Researcher: The target is RNA pyrophosphohydrolase from Bacillota: MYPNYRISVEIILLHEGKVLLTKRAPHCKVAPNVWNVPAGKIKYDEIPIQGMYREAKEEINLDVELLEELSVRNIKSKSGDEDIYRVVFTYLVKPKNDDISSLKLNDEHSEYAWITKEDLDNPKYETLHDDIRKILLTKVFK

The starting antibody Fv, with heavy (HC) and light (LC) chains each numbered sequentially, is: VH: QVQLQESGPGLVKPSQTLSLTCSFSGFSLETEGVAVGWIRQPSGKGLEWLAYINYDSKKFYNPSLKSRLTISKDTSKNQVSLKITSVTAADTAVYFCARFRNAAFNYWGQGTLVTVSS VL: DIQMTQSTSSLSASVGDRVTITCRASQRVDDKFAWYQQKPGKAVKLLIYYADVLRSGVPSRFSGSGSGTDYTLTISSLQQEDFATYFCQQSKDNTVTFGQGTKLEIK

Backbone model:
């Protein structure tokens, strides 16, 4: 029997030299009040790039253009006593036509911020996971 | 603003246990990916890593010194402590505590001198 | 364990010079590598981490390069405040080893 993997996408949205972070809402079951990038699971019959475009629309209400596939990694986490395994595809994108006027968070997020490289040292964003920090530092803000 | 400060005895006699405390502010050791560690520097010498303790309480020690080292944390007090048993003159050094994140020590204390002398 | 070797213990240079400091690891450490600066009476300062990522607030004249086992810190135009001792560091496999240091002195 092979283990079940969940497949997720992460969206690193670059606009005018800054990256969008979103803060998970207090009512989220997993990682409430944690800063992250827009992210979500793919659906059956959906390949990761298709999921990325759908999640951008669902999470932040934007149409985006792919710039680069930055990372494919696996991660392990816990939900109660159960180990959860994921394969995560991370995409660098920009807003279609440089248009962020429709930016709107869904109810899974409580706030957003456009951040610079220097902002990664700001304690406000301390909850941002180190995997995302490393990707930003080594592949985006370089 | 992240700050770390070492406190220790200044003078310790040979064969005794050296106890050091790192008090820090401006971050939490409960945050994923964060650790606090200890580095020492004998006068005119290089840097030697001793230990660090992770946010999840995992402990990592310099293998050559592991039998003499104990690191611990008290997250409610924002403190990390190090004990070194059976000290000798070779343990005379400036002792630094530092925050470890992103595979590097990104904030350092000013250091505290510990002298081992009879 | 992994040994970190800085083959030059002392280096003399003048303001305005391009300076390189090298460090070799006894086995691959890849991006688990950092550079530090230490001045007498001052706190140790992180300059470069992940081998080539410049820490915020560090002047752009500093750069890091290398992968695998061979690493270089470069100062493109040396300034008066750059005379210090420089240490390399690896952090692979949850252990940390520093190089012995390279002291950069006024010529």
């Amino acid at each position: 029997m092979y283990p079940n993997y969940r497949i997720s996408v992460e969206i690193i949205l670059l606009h005018e030299g800054k990256v969008l972070l979103t803060k998970r809402a207090p009512h989220c079951k997993v990682a409430p009040n944690v800063w992250n990038v827009p992210a979500g699971k793919i659906k059956y019959d959906e390949i990761p790039i298709q999921g990325m475009y759908r999640e951008a629309k669902e999470e932040i209400n934007l149409d985006v253009e792919l710039l680069e596939e930055l990372s494919v990694r696996n991660i392990k986490s816990k939900s109660g006593d159960e180990d959860i395994y994921r394969v995560v595809f991370t995409y660098l994108v920009k807003p279609k036509n440089d248009d962020i006027s429709s930016l709107k968070l869904n109810d899974e997020h409580s706030e957003y911020a456009w951040i610079t490289k220097e902002d990664l040292d700001n304690p406000k964003y301390e909850t941002l996971h180190d995997d995302i920090r490393k990707i930003l530092l080594t592949k985006v803000f370089k | 603003q992240v700050q770390l400060q070492e406190s220790g005895p200044g003078l310790v006699k040979p064969s005794q246990t050296l106890s050091l405390t790192c008090s820090f502010s401006g971050f939490s050791l409960e945050t994923e990916g964060v650790a606090v560690g200890w580095i020492r520097q004998p006068s005119g010498k290089g840097l030697e890593w001793l230990a660090y303790i992770n946010y999840d309480s995992k402990k990592f020690y310099n293998p050559s010194l592991k039998s003499r080292l104990t690191i611990s944390k008290d997250t409610s007090k924002n403190q990390v402590s190090l004990k070194i048993t059976s000290v000798t003159a070779a343990d005379t050094a400036v002792y630094f505590c530092a925050r470890f994140r992103n595979a590097a020590f990104n904030y350092w204390g000013q250091g505290t001198l510990v002298t081992v002398s009879s | 364990d992994i040994q970190m070797t800085q083959s030059t213990s002392s280096l003399s240079a003048s303001v305005g010079d391009r300076v390189t400091i090298t460090c070799r690891a006894s086995q691959r450490v890849d991006d688990k590598f950092a550079w530090y600066q230490q001045k007498p009476g001052k706190a140790v300062k992180l300059l470069i981490y992940y081998a080539d990522v410049l820490r915020s607030g560090v002047p752009s004249r500093f750069s890091g390069s290398g992968s695998g086992t061979d690493y270089t810190l470069t100062i493109s135009s040396l300034q008066q405040e750059d005379f210090a001792t420089y240490f390399c560091q690896q952090s692979k496999d949850n252990t940390v080893t520093f190089g012995q240091g390279t002291k950069l002195e006024i010529k």

Modeller: All structures and binding effects discussed here are computed predictions rather than measurements.

Researcher: The first step is HC R101Y + LC Y49H. HC R101 forms a salt bridge with target D130, hydrogen-bonds to the target's E126 backbone and lies near its R133. LC Y49, in the framework, rests against target L137. What happens?

Modeller: The variant ranks far lower, so the start remains our reference, the best design so far. No reliable binding geometry emerges. Losing the arginine's polar contacts could be responsible, but this pair cannot separate the swaps.

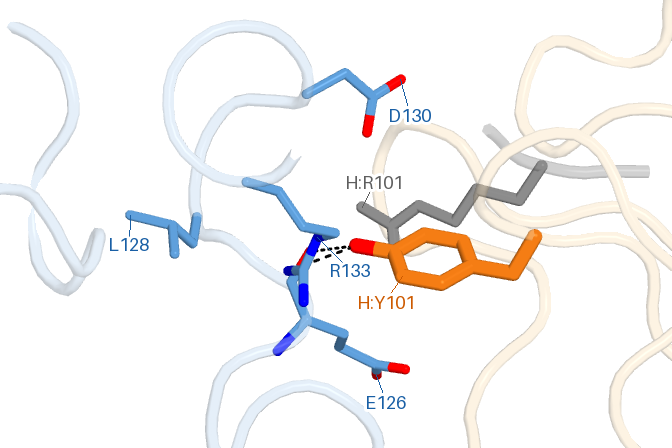
HC R101Y is shown with the old side chain gray, the new one orange, and target E126, L128, D130 and R133 blue. These views use one predicted model apiece and draw its polar contacts as dashes; the text counts only contacts that most of the models share.

Researcher: What about LC Y50K+D52K in CDR-L2? The tyrosine lies against target K134 and T138, and the aspartate pairs with target K142.

Modeller: That design is much less likely to bind, by the model, and its placement is uncertain. Two new lysines facing a patch that already carries lysines probably bring repulsion, on top of removing the aromatic packing.

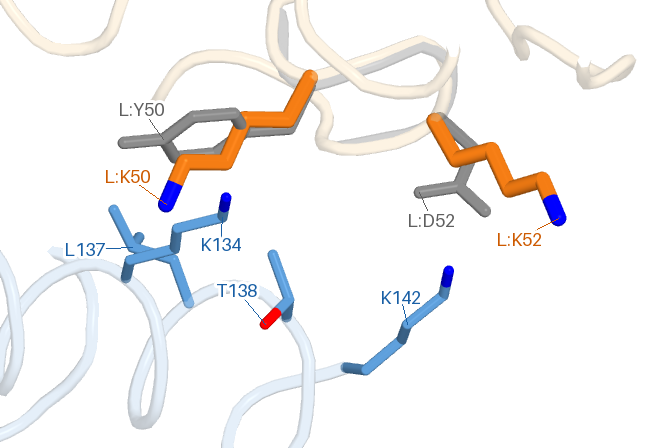
LC Y50K+D52K is overlaid on the reference pose beside target K134, L137, T138 and K142.

Researcher: Next is LC Y49W+V53T. Both original residues touch target L137, and the valine also reaches target T138.

Modeller: The pair is predicted to be tolerated, ranking about level, and the reference stays. Both new side chains still meet L137. LC R55 gains a salt bridge to target D121 while LC D52 loses its bridge to target K142, so the changes may offset each other.

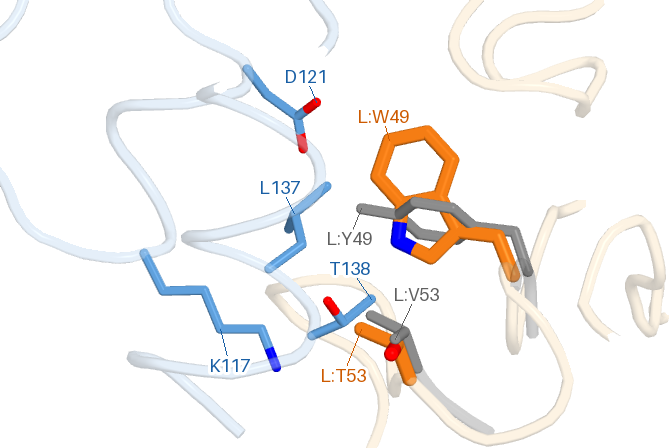
LC Y49W+V53T appears with target K117, D121, L137 and T138.

Researcher: And HC R101Y alone, replacing the CDR-H3 arginine that engages target D130 and the E126 backbone?

Modeller: A large predicted loss, with no dependable pose. This swap is therefore sufficient for a drop like the one in the first step. Tyrosine has no positive charge to offer D130, and its rigid ring probably cannot reproduce the arginine's reach to the backbone.

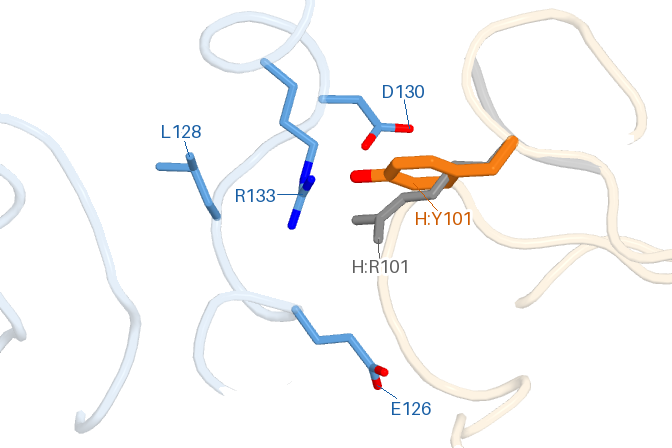
HC R101Y is overlaid on the reference pose among target E126, L128, D130 and R133.

Researcher: In CDR-L1, LC D31 makes a salt bridge with target K134. How does LC D31P fare?

Modeller: It is predicted to be severely damaging, and the antibody cannot be placed with confidence. Proline removes the charge that complements K134 and may also distort the loop.

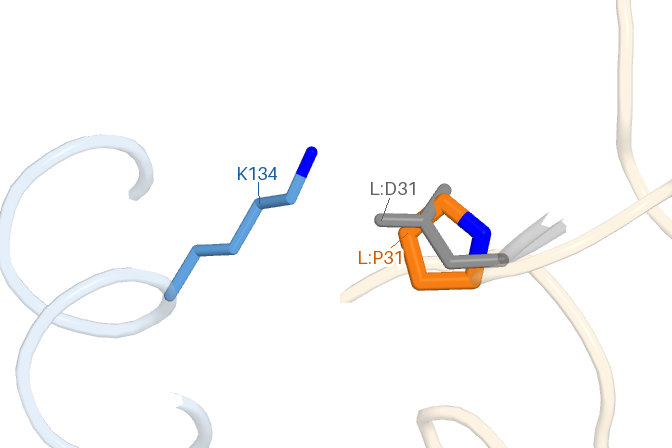
LC D31P is drawn beside target K134.

Researcher: Its neighbour LC K32 puts a positive charge near that same target lysine. What does LC K32N do?

Modeller: The ranking hardly moves, and the swap is not kept. The asparagine makes no lasting contact with the target, which suggests that the repulsion it removes costs little.

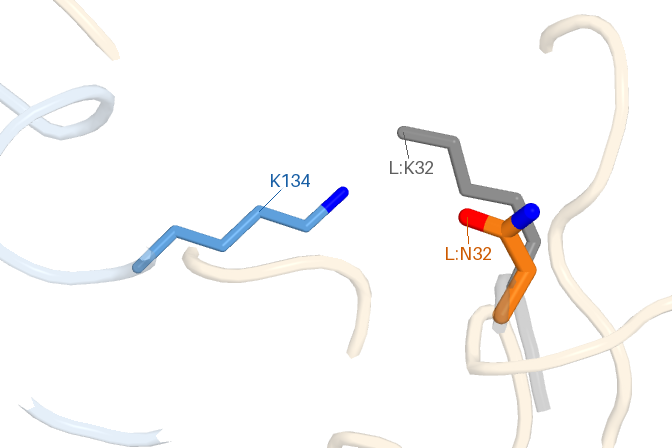
LC K32N is shown near target K134.

Researcher: Now HC T31V+V34M in CDR-H1. The threonine lies against target E126 and hydrogen-bonds to it, while HC V34 has no stable target contact.

Modeller: The modelled interface improves, and this becomes the reference. HC V31 keeps the packing without the hydrogen bond, and the longer HC M34 now reaches E126 too. Broader packing around the glutamate may outweigh the lost bond, though neither swap can be credited alone.

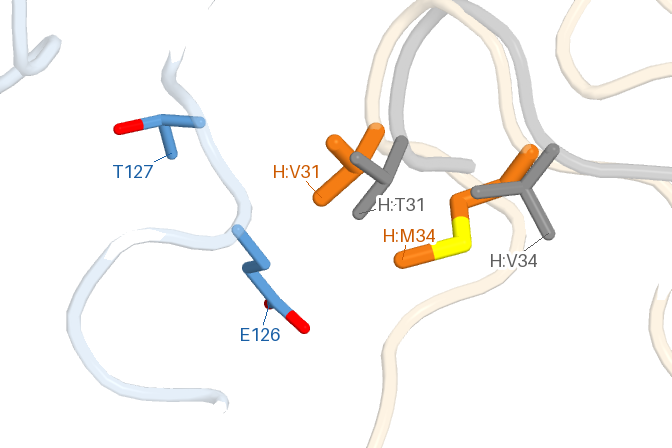
HC T31V+V34M appears beside target E126 and T127.

Researcher: HC S28 only grazes target E126. What comes of HC S28R?

Modeller: It ranks about the same, leaving the reference unchanged. The arginine does form a salt bridge with E126. Perhaps the cost of immobilising a long side chain and stripping away its water cancels the attraction.

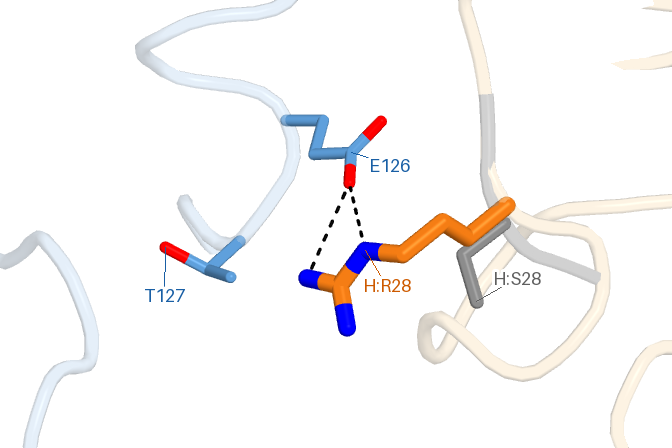
HC S28R is drawn with target E126 and T127.

Researcher: Take HC R101W + LC L54D. The arginine now bonds to the backbones of target E126 and L128, pairs with D130 and lies against R133. The leucine's backbone hydrogen-bonds to target K117.

Modeller: By the model, binding becomes far less likely, and no trustworthy arrangement is found. As with tyrosine, an aromatic ring presumably cannot replace the arginine's polar network, although the LC swap may contribute.

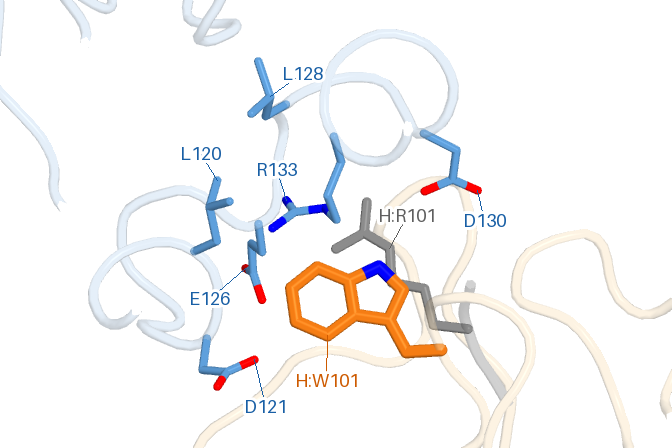
HC R101W is shown among target L120, D121, E126, L128, D130 and R133.

Researcher: How about HC V31W+E32G? The valine sits against target E126, and the glutamate touches and hydrogen-bonds to target H129.

Modeller: The predicted loss is large, and the pose is too uncertain to read contacts from. Tryptophan may be too bulky here, glycine may loosen the loop, or both.

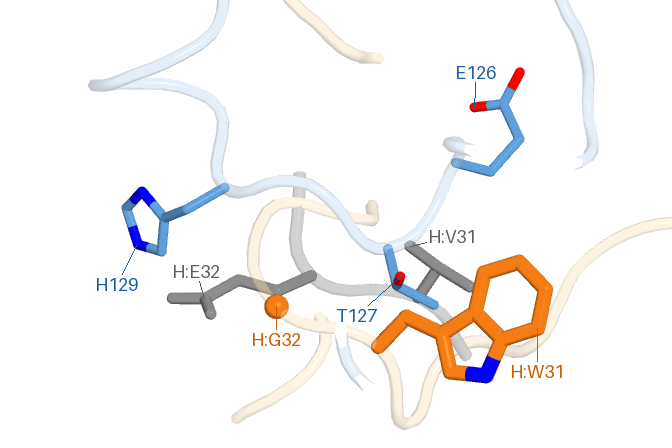
HC V31W+E32G appears with target E126, T127 and H129.

Researcher: Then HC S28N+E32P, replacing the serine that skims target E126 and that same glutamate at target H129?

Modeller: This pair is predicted to be advantageous and is carried into the reference. HC N28 still only skims E126, while HC P32 gives up the H129 contacts and just brushes target D130. The contacts do not explain the gain. Proline might steady the loop in a useful shape, but its effect is not isolated.

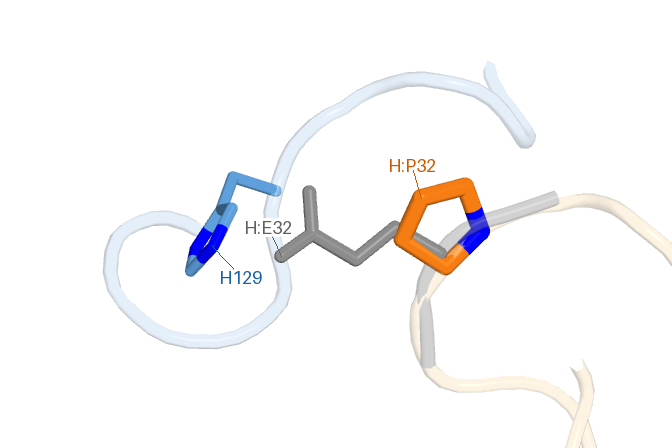
HC E32P is drawn beside target H129.

Researcher: Consider HC V31N + LC L54Y. The valine now touches target E126 and T127, and the leucine retains its backbone bond to target K117.

Modeller: The modelled interface deteriorates, so the reference holds. HC N31 touches and hydrogen-bonds to E126 but loses T127, and LC Y54 scarcely reaches K117. Packing also disappears between HC R101 and target D130, and between LC S56 and target E118. The new hydrogen bond apparently cannot repay these scattered losses.

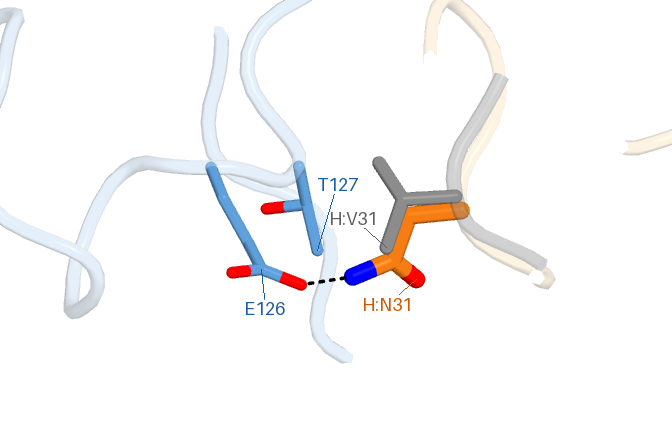
HC V31N is shown with target E126 and T127.

Researcher: What of HC N28Q + LC D31I? The asparagine has a glancing contact with target E126, and the aspartate pairs with target K134.

Modeller: It ranks far below the reference. HC Q28 remains marginal, while LC I31 rests against K134 without a salt bridge, and LC K32 no longer lies near that lysine. Since proline at LC 31 is also predicted to be damaging, the missing negative charge is the likeliest shared cause.

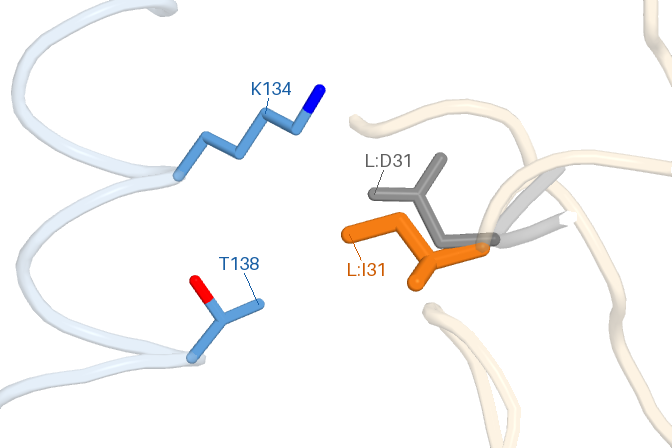
LC D31I appears beside target K134 and T138.

Researcher: In CDR-H3, HC N102 makes only faint contact with target D130, R133 and L137. What does HC N102E do?

Modeller: It brings a predicted gain and becomes the reference. The glutamate settles against R133, although it also approaches the like-charged D130, and LC K32 is no longer close to target K134. A longer, acidic side chain may suit the arginine, but no salt bridge is modelled between them.

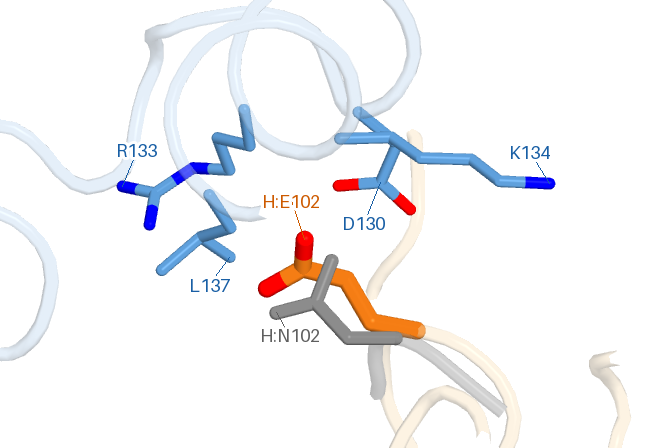
HC N102E is drawn among target D130, R133, K134 and L137.

Researcher: Which design ranks highest overall?

Modeller: The one carrying HC S28N+T31V+E32P+V34M+N102E, with LC unchanged. It ranks far higher than the start, and its interface is predicted with confidence. Its sequence is: VH: QVQLQESGPGLVKPSQTLSLTCSFSGFNLEVPGMAVGWIRQPSGKGLEWLAYINYDSKKFYNPSLKSRLTISKDTSKNQVSLKITSVTAADTAVYFCARFREAAFNYWGQGTLVTVSS VL: DIQMTQSTSSLSASVGDRVTITCRASQRVDDKFAWYQQKPGKAVKLLIYYADVLRSGVPSRFSGSGSGTDYTLTISSLQQEDFATYFCQQSKDNTVTFGQGTKLEIK

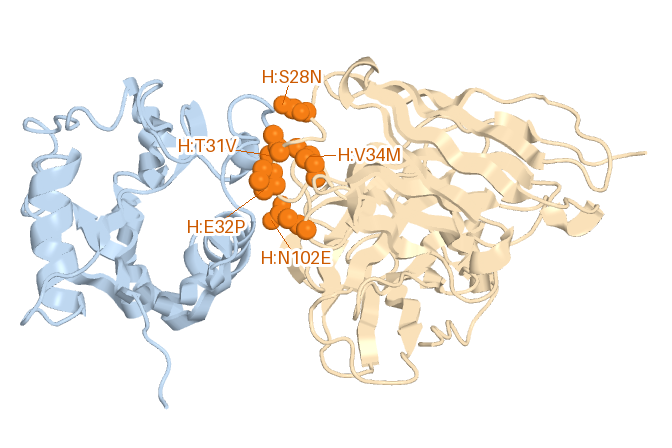
The whole final complex shows the target in pale blue and the binder in pale orange, with side chains that differ from the start as orange spheres.

Researcher: So what does this target want from a binder?

Modeller: The predictions favor two charged anchors. One is arginine at HC 101, pairing with target D130 and bonding to the E126 and L128 backbones. The other is aspartate at LC 31, facing target K134.

Around them, they favor close packing: HC V31 and M34 against the target loop at E126, HC E102 against target R133, and LC Y49, Y50 and V53 along the target helix bearing K134, L137 and T138. LC L54's backbone bond to target K117 and LC S56's contacts with target E118 and D121 complete the site. HC N28 with P32 is favored as a pair, despite little direct contact.

They argue against aromatic replacements at HC 101 and nonpolar ones at LC 31. From paired swaps only, they also disfavor lysines at LC 50 and 52, HC W31 with G32, and HC N31 with LC Y54. An extra salt bridge or hydrogen bond does not by itself promise a predicted gain.